# Swaps in a nanobody against a viral NadR/Ttd14 AAA domain-containing protein

The target was a viral NadR/Ttd14 AAA domain-containing protein.

Target sequence: MKNTIIINLVGGPCCGKTTTAAGLFAKMKLHTKQQVEIVTEVIKDYVYDENKMAMQDQVLITANQNHRLFRLQGKVDFVVSDASLLNGIVYNEFYNDQENISSIVSIQLYEQYQNIVFLLPRKPEYDQYGRTQSLEEAKVIDQLFVENLDNLNVPYIDMRQYTHEEMPTRILEILSKQYGFNTY

Starting nanobody, numbered sequentially along the chain: QVQLVESGGGSVQAGGSLRLSCAASGYTLSDSVIGWFRQAPGKEREGVAALFAYDGKTYYADSVKGRFTVSLDNAKNTVYLQMNSLKPEDTALYYCAALRFDDDSSGYDYGLIYWGQGTQVTVSA

Predicted starting complex, target first:
Amino acid sequence: MKNTIIINLVGGPCCGKTTTAAGLFAKMKLHTKQQVEIVTEVIKDYVYDENKMAMQDQVLITANQNHRLFRLQGKVDFVVSDASLLNGIVYNEFYNDQENISSIVSIQLYEQYQNIVFLLPRKPEYDQYGRTQSLEEAKVIDQLFVENLDNLNVPYIDMRQYTHEEMPTRILEILSKQYGFNTY
Amino acid sequence: QVQLVESGGGSVQAGGSLRLSCAASGYTLSDSVIGWFRQAPGKEREGVAALFAYDGKTYYADSVKGRFTVSLDNAKNTVYLQMNSLKPEDTALYYCAALRFDDDSSGYDYGLIYWGQGTQVTVSA
């Protein structure tokens, strides 16, 4: 049985989680015989399938999202995730403190896995067009990520000094040096 | 067809107890995640308890922790919410919901959520 490690890419709006996850996943698959999978947001699949009955309260959405991680435990060496269970905790605090049980579930499910957390930088240019958050709100969310990680005693690797272009390469180097990612 | 039917609601004085039931047909709850939710007049629906039946773990909102208990009777395919030390602020329409994952792949890469129709709980001072 494999010791599955979840690579959590976290950060506020415009931090490039999805792009970084895709780039990291591709680089890992090209350079190892270890088993690597990627986990994406379940909510997007509901939207694309036009399945409004499946778009439900946050706790059941969290349970859905968790299942994508749960089903992989013991079966693969690494999971790259742009849909960290930690994301929900920060956004629940920012938007709606009334979803207490969803945050409780998220942190306790997170704690059942072996995790690495990479805190991604905000992109140099923040484009307000089409977004729900202003730049000022994005800065608040950035701070909430750090505060919640610290308050929950979640260790993280601060990637805020690197560019988004080099991000998959820098993460791969850390995984190789410190977390048992074996290259060929 | 999956159906969830809640029962056990009613009126009770503060400090009293009620047990809500959620009986499922068309799906075995032991492989699912079941949530209890409530909606008070003029408020948004909120989750109060969750049972991850496949590993037995339970979760509670802070407002009900220590007073409410969720459990599953596999033989009856029924989940219960035991509500003790009830307060007027617990007055709400209570719903159960179940998250079903198909073993045979349903064409969706996610679980489907089924809702009951709700049962009213009224707690008088």
């Amino acid at each position: 049985m494999k010791n599955t490690i979840i690579i959590n890419l976290v950060g506020g709006p415009c931090c490039g989680k999805t792009t970084t996850a895709a780039g990291l996943f591709a680089k890992m698959k090209l350079h190892t015989k270890q088993q690597v999978e990627i986990v994406t947001e379940v909510i997007k699949d509901y939207v694309y399938d036009e399945n409004k009955m499946a778009m439900q309260d946050q706790v059941l959405i969290t349970a859905n999202q968790n299942h994508r991680l749960f089903r992989l435990q013991g079966k693969v060496d690494f999971v790259v995730s742009d849909a960290s269970l930690l994301n929900g905790i920060v956004y629940n605090e920012f938007y709606n403190d009334q979803e207490n049980i969803s945050s409780i579930v998220s942190i306790q499910l997170y704690e059942q896995y072996q995790n690495i957390v990479f805190l991604l930088p905000r992109k140099p240019e923040y484009d307000q067009y089409g977004r729900t958050q202003s730049l000022e709100e994005a800065k608040v969310i950035d701070q909430l990520f750090v505060e919640n990680l610290d308050n929950l005693n979640v260790p993280y690797i601060d990637m805020r000094q690197y560019t988004h272009e080099e991000m998959p390469t820098r993460i791969l180097e850390i995984l190789s040096k410190q977390y048992g990612f074996n290259t060929y | 067809q999956v159906q969830l039917v809640e029962s056990g609601g009613g009126s009770v004085q503060a400090g009293g107890s009620l047990r809500l039931s959620c009986a499922a047909s068309g799906y075995t709850l032991s492989d699912s995640v079941i949530g209890w939710f409530r909606q008070a007049p003029g408020k948004e629906r909120e989750g109060v308890a969750a049972l991850f039946a496949y590993d037995g773990k339970t979760y509670y909102a802070d407002s009900v922790k220590g007073r409410f208990t969720v459990s599953l009777d596999n033989a009856k395919n029924t989940v219960y919410l035991q509500m003790n030390s009830l307060k007027p602020e617990d007055t709400a329409l209570y719903y159960c919901a179940a998250l079903r994952f198909d073993d045979d792949s349903s064409g969706y890469d996610y679980g489907l959520i089924y809702w009951g129709q709700g049962t009213q709980v009224t707690v008088s001072a």

Every structure and binding outcome here was predicted by modeling rather than measured.

## Gly35 to Met

The starting nanobody served as the first template. Its Gly35, in CDR1, had no stable contact with the target. With Met there, the candidate was expected to bind far less avidly, and it could not be placed reliably. A long side chain probably lacked room where there had been none.

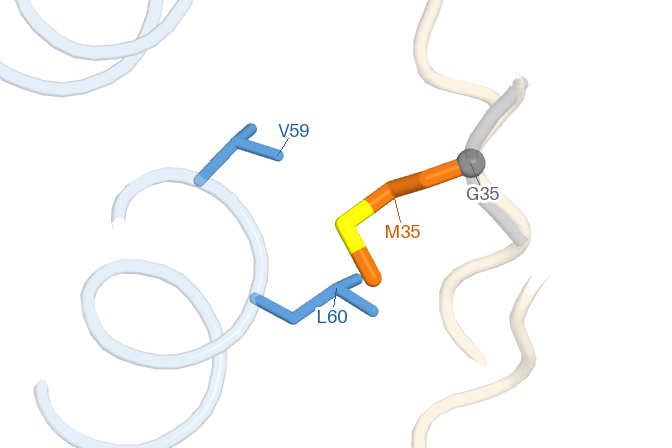
Gly35 to Met overlaid on the template's pose near target Val59 and Leu60, with old side chains gray, new ones orange and target residues blue. These views use one predicted model apiece and draw its polar contacts as dashes; the text counts only contacts that most of the models share.

## Tyr54 to Val

In CDR2, Tyr54 rested against target Phe70. The modeled Val variant bound much less favorably than the template. Its position on the target was uncertain, and a short, branched side chain likely could not replace the contact between two rings.

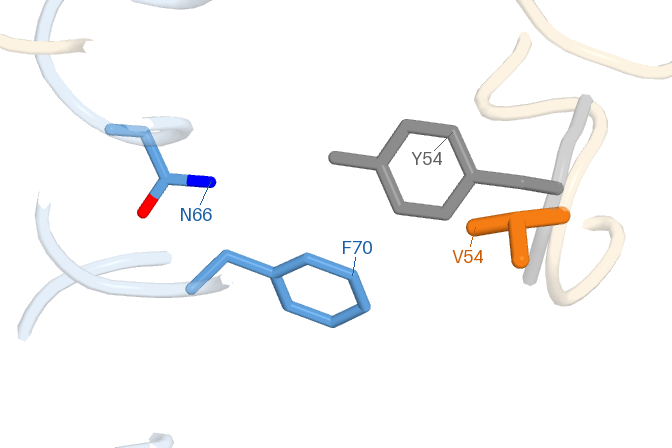
Tyr54 to Val overlaid on the template's pose, with target Asn66 and Phe70.

## Phe52 to Tyr

Phe52 of CDR2 sat against target Ala63, Val105 and Leu109. The swap to Tyr was predicted to be strongly detrimental to binding. No dependable complex emerged, suggesting that this nonpolar patch had neither space nor a partner for the added hydroxyl.

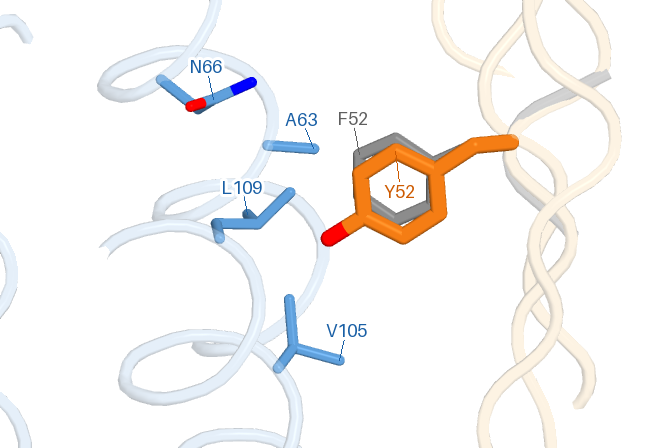
Phe52 to Tyr overlaid on the template's pose, with target Ala63, Asn66, Val105 and Leu109.

## Gly111 to Tyr

Gly111 in CDR3 hydrogen-bonded through its backbone to target Tyr46 and Asn64. With Tyr in its place, predicted binding worsened sharply. The model settled on no trustworthy arrangement. Such a close backbone approach may have depended on glycine's small size or flexibility.

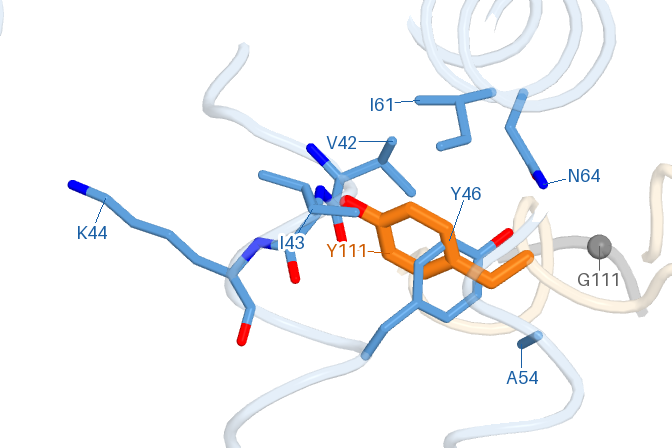
Gly111 to Tyr overlaid on the template's pose, with target residues including Val42, Tyr46 and Asn64.

## Leu99 to Gln

Leu99, also in CDR3, leaned on target Ala63 and Asn64. Computed binding went far down with Gln, and the candidate's placement was unreliable. Although similar in size to leucine, glutamine carries a polar amide that was probably costly to bury here.

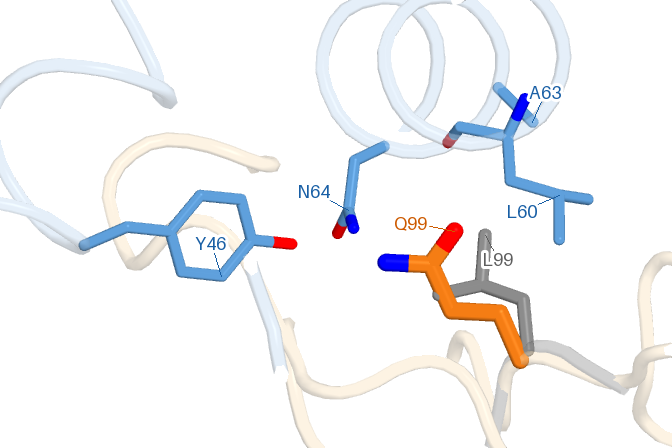
Leu99 to Gln overlaid on the template's pose, with target Tyr46, Leu60, Ala63 and Asn64.

## Phe101 to Ser

The ring of CDR3's Phe101 lay against target His67. The swap to Ser was predicted to leave the nanobody a much poorer binder. No convincing binding geometry was found, plausibly because serine was too small to cover the histidine.

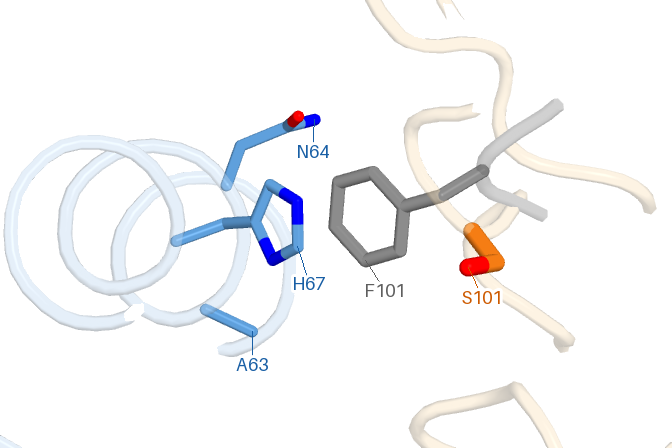
Phe101 to Ser overlaid on the template's pose, with target Ala63, Asn64 and His67.

## Asp55 to Glu

Asp55 in CDR2 only grazed target Gln112. The Glu candidate was expected to bind more avidly, and it became the template.

Glu55 hydrogen-bonded to target Asn66 and Gln112 and lay against Phe70. The binder's Tyr54 also gained a hydrogen bond to target Asn66 and contact with His67, while its Leu99 reached target Leu60. One extra methylene apparently carried the same charge within range of the two amides.

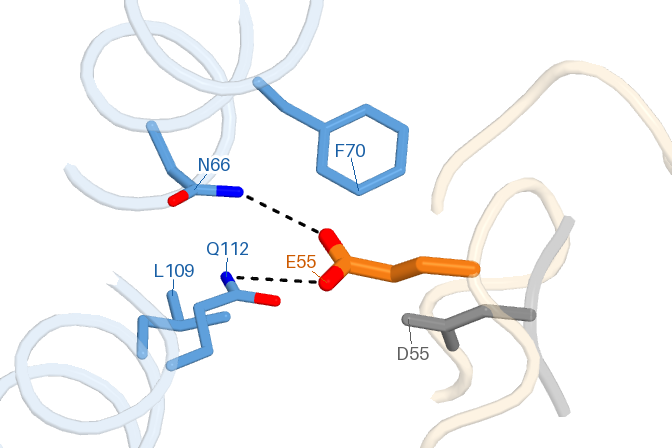
Asp55 to Glu, with target Asn66, Phe70, Leu109 and Gln112.

## Tyr54 to Leu

The template's Tyr54 now hydrogen-bonded to target Asn66 and touched His67 and Phe70. In the modeled complex, the Leu variant bound less favorably.

Leu54 merely brushed target Phe70, and the binder's Leu99 lost contact with target Leu60. Together with the Val result, this suggested that hydrophobicity alone could not replace tyrosine's ring and hydroxyl.

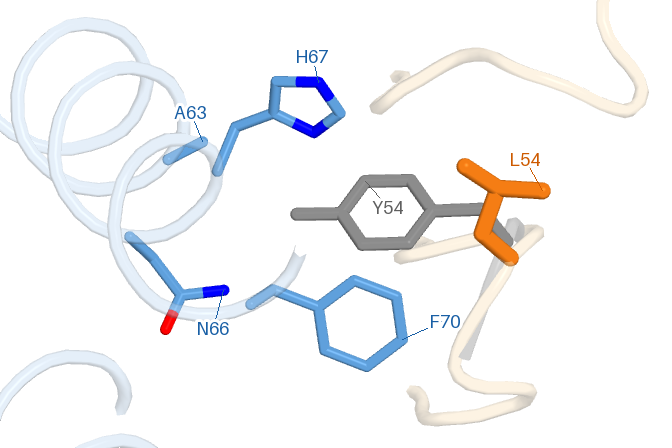
Tyr54 to Leu, with target Ala63, Asn66, His67 and Phe70.

## Gly111 to Gln

In this template, the backbone of Gly111 hydrogen-bonded to target Asn64. Gln was predicted to be highly detrimental to binding. The new residue made no lasting contact with the target. Like Tyr, it may have been too bulky for the loop's close approach.

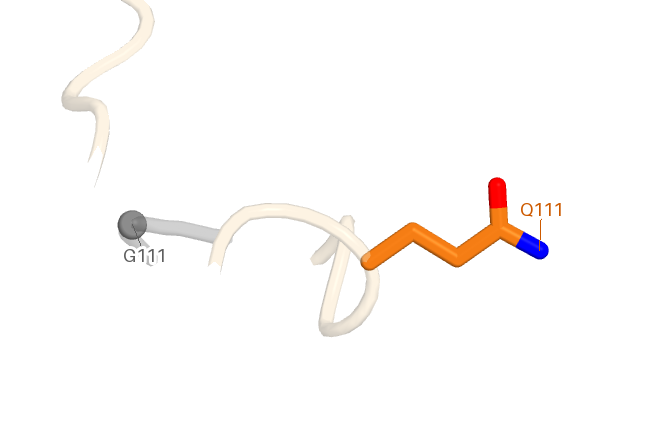
Gly111 to Gln, with the template overlaid on the new pose and no target residue near enough to draw.

## Lys57 to Gln

Lys57 in CDR2 donated a hydrogen bond to target Gln112. With Gln substituted, computed binding worsened greatly, and the complex was poorly defined. Glutamine can also form hydrogen bonds, so the contacts alone did not explain the drop. Lysine's reach or charge may have mattered.

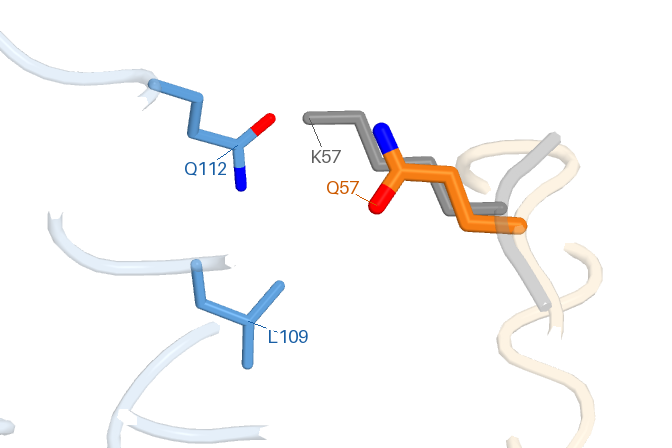
Lys57 to Gln, with target Leu109 and Gln112.

## Phe52 to Tyr, alongside Glu55

This swap recurred in the Glu55 template, where Phe52 still met target Ala63, Val105 and Leu109. Predicted binding fell steeply. Once more there was no credible placement, supporting the inference that this patch disfavored a hydroxyl on the ring.

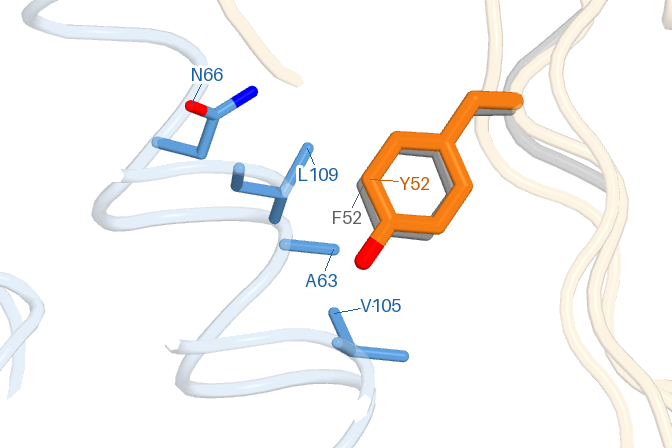
Phe52 to Tyr overlaid on the Glu55 template's pose, with target Ala63, Asn66, Val105 and Leu109.

## Ala50 to Met

Ala50 in CDR2 hardly reached target Val59 and Ile101. The swap to Met was predicted to make a better binder, and it joined Glu55 in the template.

Met50 made fuller contact with both target residues. Its flexible, nonpolar chain likely filled space that alanine had left empty.

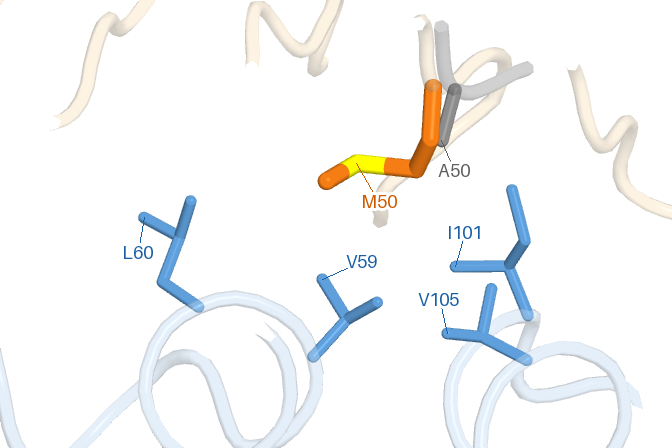
Ala50 to Met, with target Val59, Leu60, Ile101 and Val105.

## Tyr110 to Asp

In the current template, Tyr110 of CDR3 hydrogen-bonded to target His67 and lay along His67, Arg68 and Arg71. The Asp candidate was expected to bind less avidly.

Asp110 formed a salt bridge with target Arg68, but other contacts disappeared: binder Phe37 with target Asp57, binder Ile113 with target Ala54, and a backbone hydrogen bond from binder Gly111 to target Tyr46. One ion pair apparently did not repay the loss of a large side chain and these contacts.

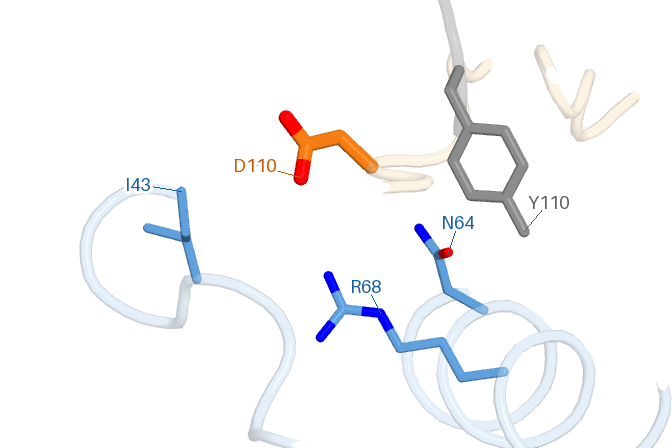
Tyr110 to Asp, with the template overlaid on the new pose and target Ile43, Asn64 and Arg68 drawn.

## Tyr110 to Arg

This candidate replaced the same tyrosine, beside target His67, Arg68 and Arg71. In the modeled complex it bound about as favorably as the template, which was retained.

Arg110 lay against target Asp45 and formed a salt bridge with Asp49. The binder's Asp109 gained hydrogen bonds to target His67 and, through its backbone, Arg68, against which it also rested. Unlike aspartate, arginine seemed long enough to trade tyrosine's contacts for comparable ones.

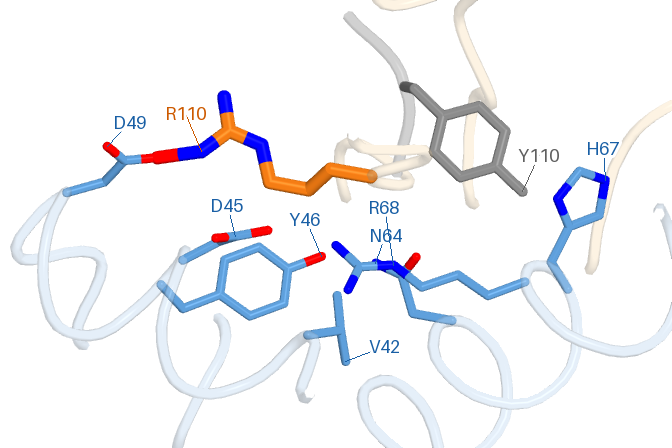
Tyr110 to Arg, with target residues including Asp45, Asp49, His67 and Arg68.

## Tyr59 to Phe

Tyr59 in CDR2 covered target Val105, Gln108 and Leu109. The swap to Phe was predicted to benefit binding, and it entered the template.

Phe59 kept the same partners. Elsewhere, the binder gained a backbone hydrogen bond from Asp109 to target Arg68 and lost one from Gly111 to target Tyr46. These contacts did not clearly explain the gain, though removing a hydroxyl may have made the ring easier to bury.

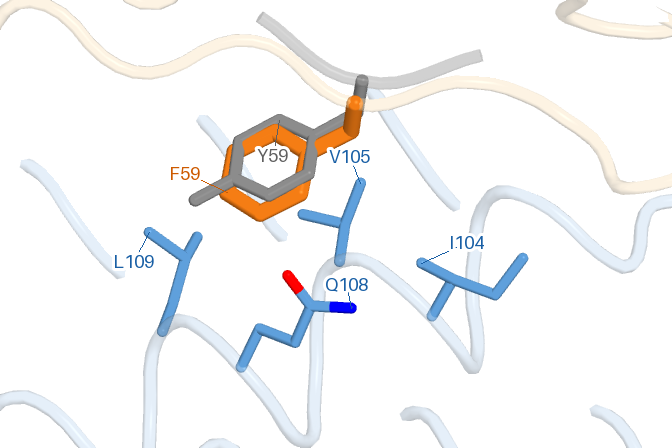
Tyr59 to Phe, with target Ile104, Val105, Gln108 and Leu109.

## Leu99 to Arg

The template's Leu99 rested on target Ala63. With Arg there, predicted binding worsened greatly.

Arg99 touched and hydrogen-bonded to target Asn64, and the binder's Phe101 picked up target Ala63. However, binder Phe37 lost target Asp57, while binder Arg45 and Asp109 lost their hydrogen bonds to target Gln56 and Arg68, respectively. As with Gln, a polar group seemed ill suited to this site, even with a bonding partner.

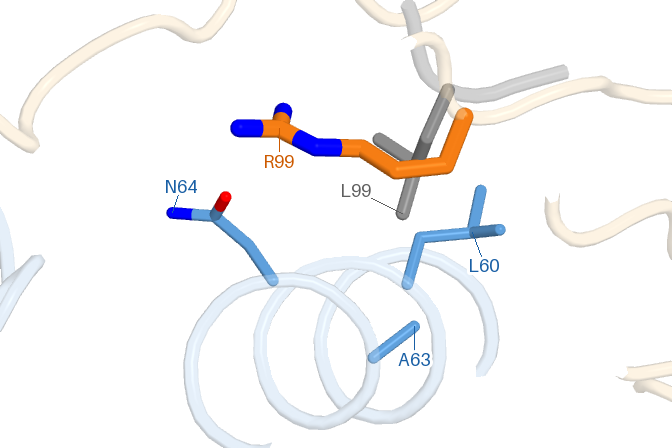
Leu99 to Arg, with target Leu60, Ala63 and Asn64.

## The resulting nanobody

The best design carried Ala50 to Met, Asp55 to Glu and Tyr59 to Phe, all in CDR2. It was predicted to bind far better than the starting nanobody, with a confidently modeled interface.

Final sequence: QVQLVESGGGSVQAGGSLRLSCAASGYTLSDSVIGWFRQAPGKEREGVAMLFAYEGKTFYADSVKGRFTVSLDNAKNTVYLQMNSLKPEDTALYYCAALRFDDDSSGYDYGLIYWGQGTQVTVSA

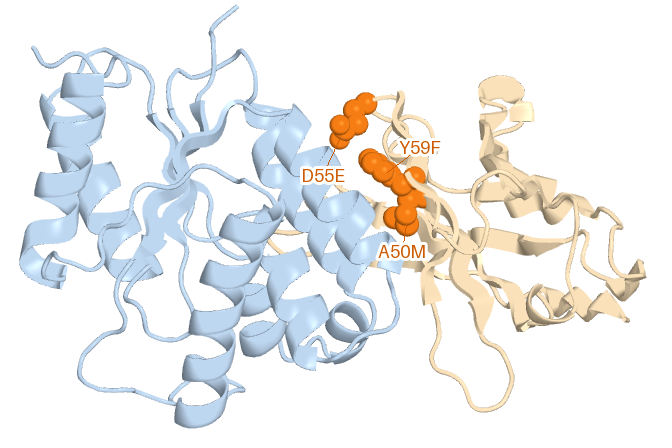
The whole final complex, with the target pale blue, the binder pale orange and side chains that differ from the start as orange spheres.

## What this target wants from a binder

The predictions favored nonpolar coverage of the target's helical face. Binder Met50 met target Val59 and Ile101, while Phe52 and Phe59 shared target Val105 and Leu109. Phenylalanine outperformed tyrosine at both aromatic positions. Nearby, binder Leu99 covered target Ala63, and Phe101 covered target Asn64 and His67.

Polar groups were favored where they could reach partners: binder Tyr54 and Glu55 at target Asn66, and Glu55 and Lys57 at target Gln112. Binder position 110 accepted a large Tyr or Arg, although the tyrosine's partners varied between models, ending with target Val42, Asp45, Tyr46, Asp49 and Asn51. The framework also contributed, through binder Phe37 and Trp115 on target Asp57 and Leu60 and a salt bridge from binder Arg45 to target Asp57, but these positions were never varied.

The predictions argued against adding bulk at binder Gly35 or Gly111, putting polar side chains at 99, removing the rings at 54 or 101, and using Gln at 57 or Asp at 110. They favored keeping those residues while extending side chains that fell just short of the target.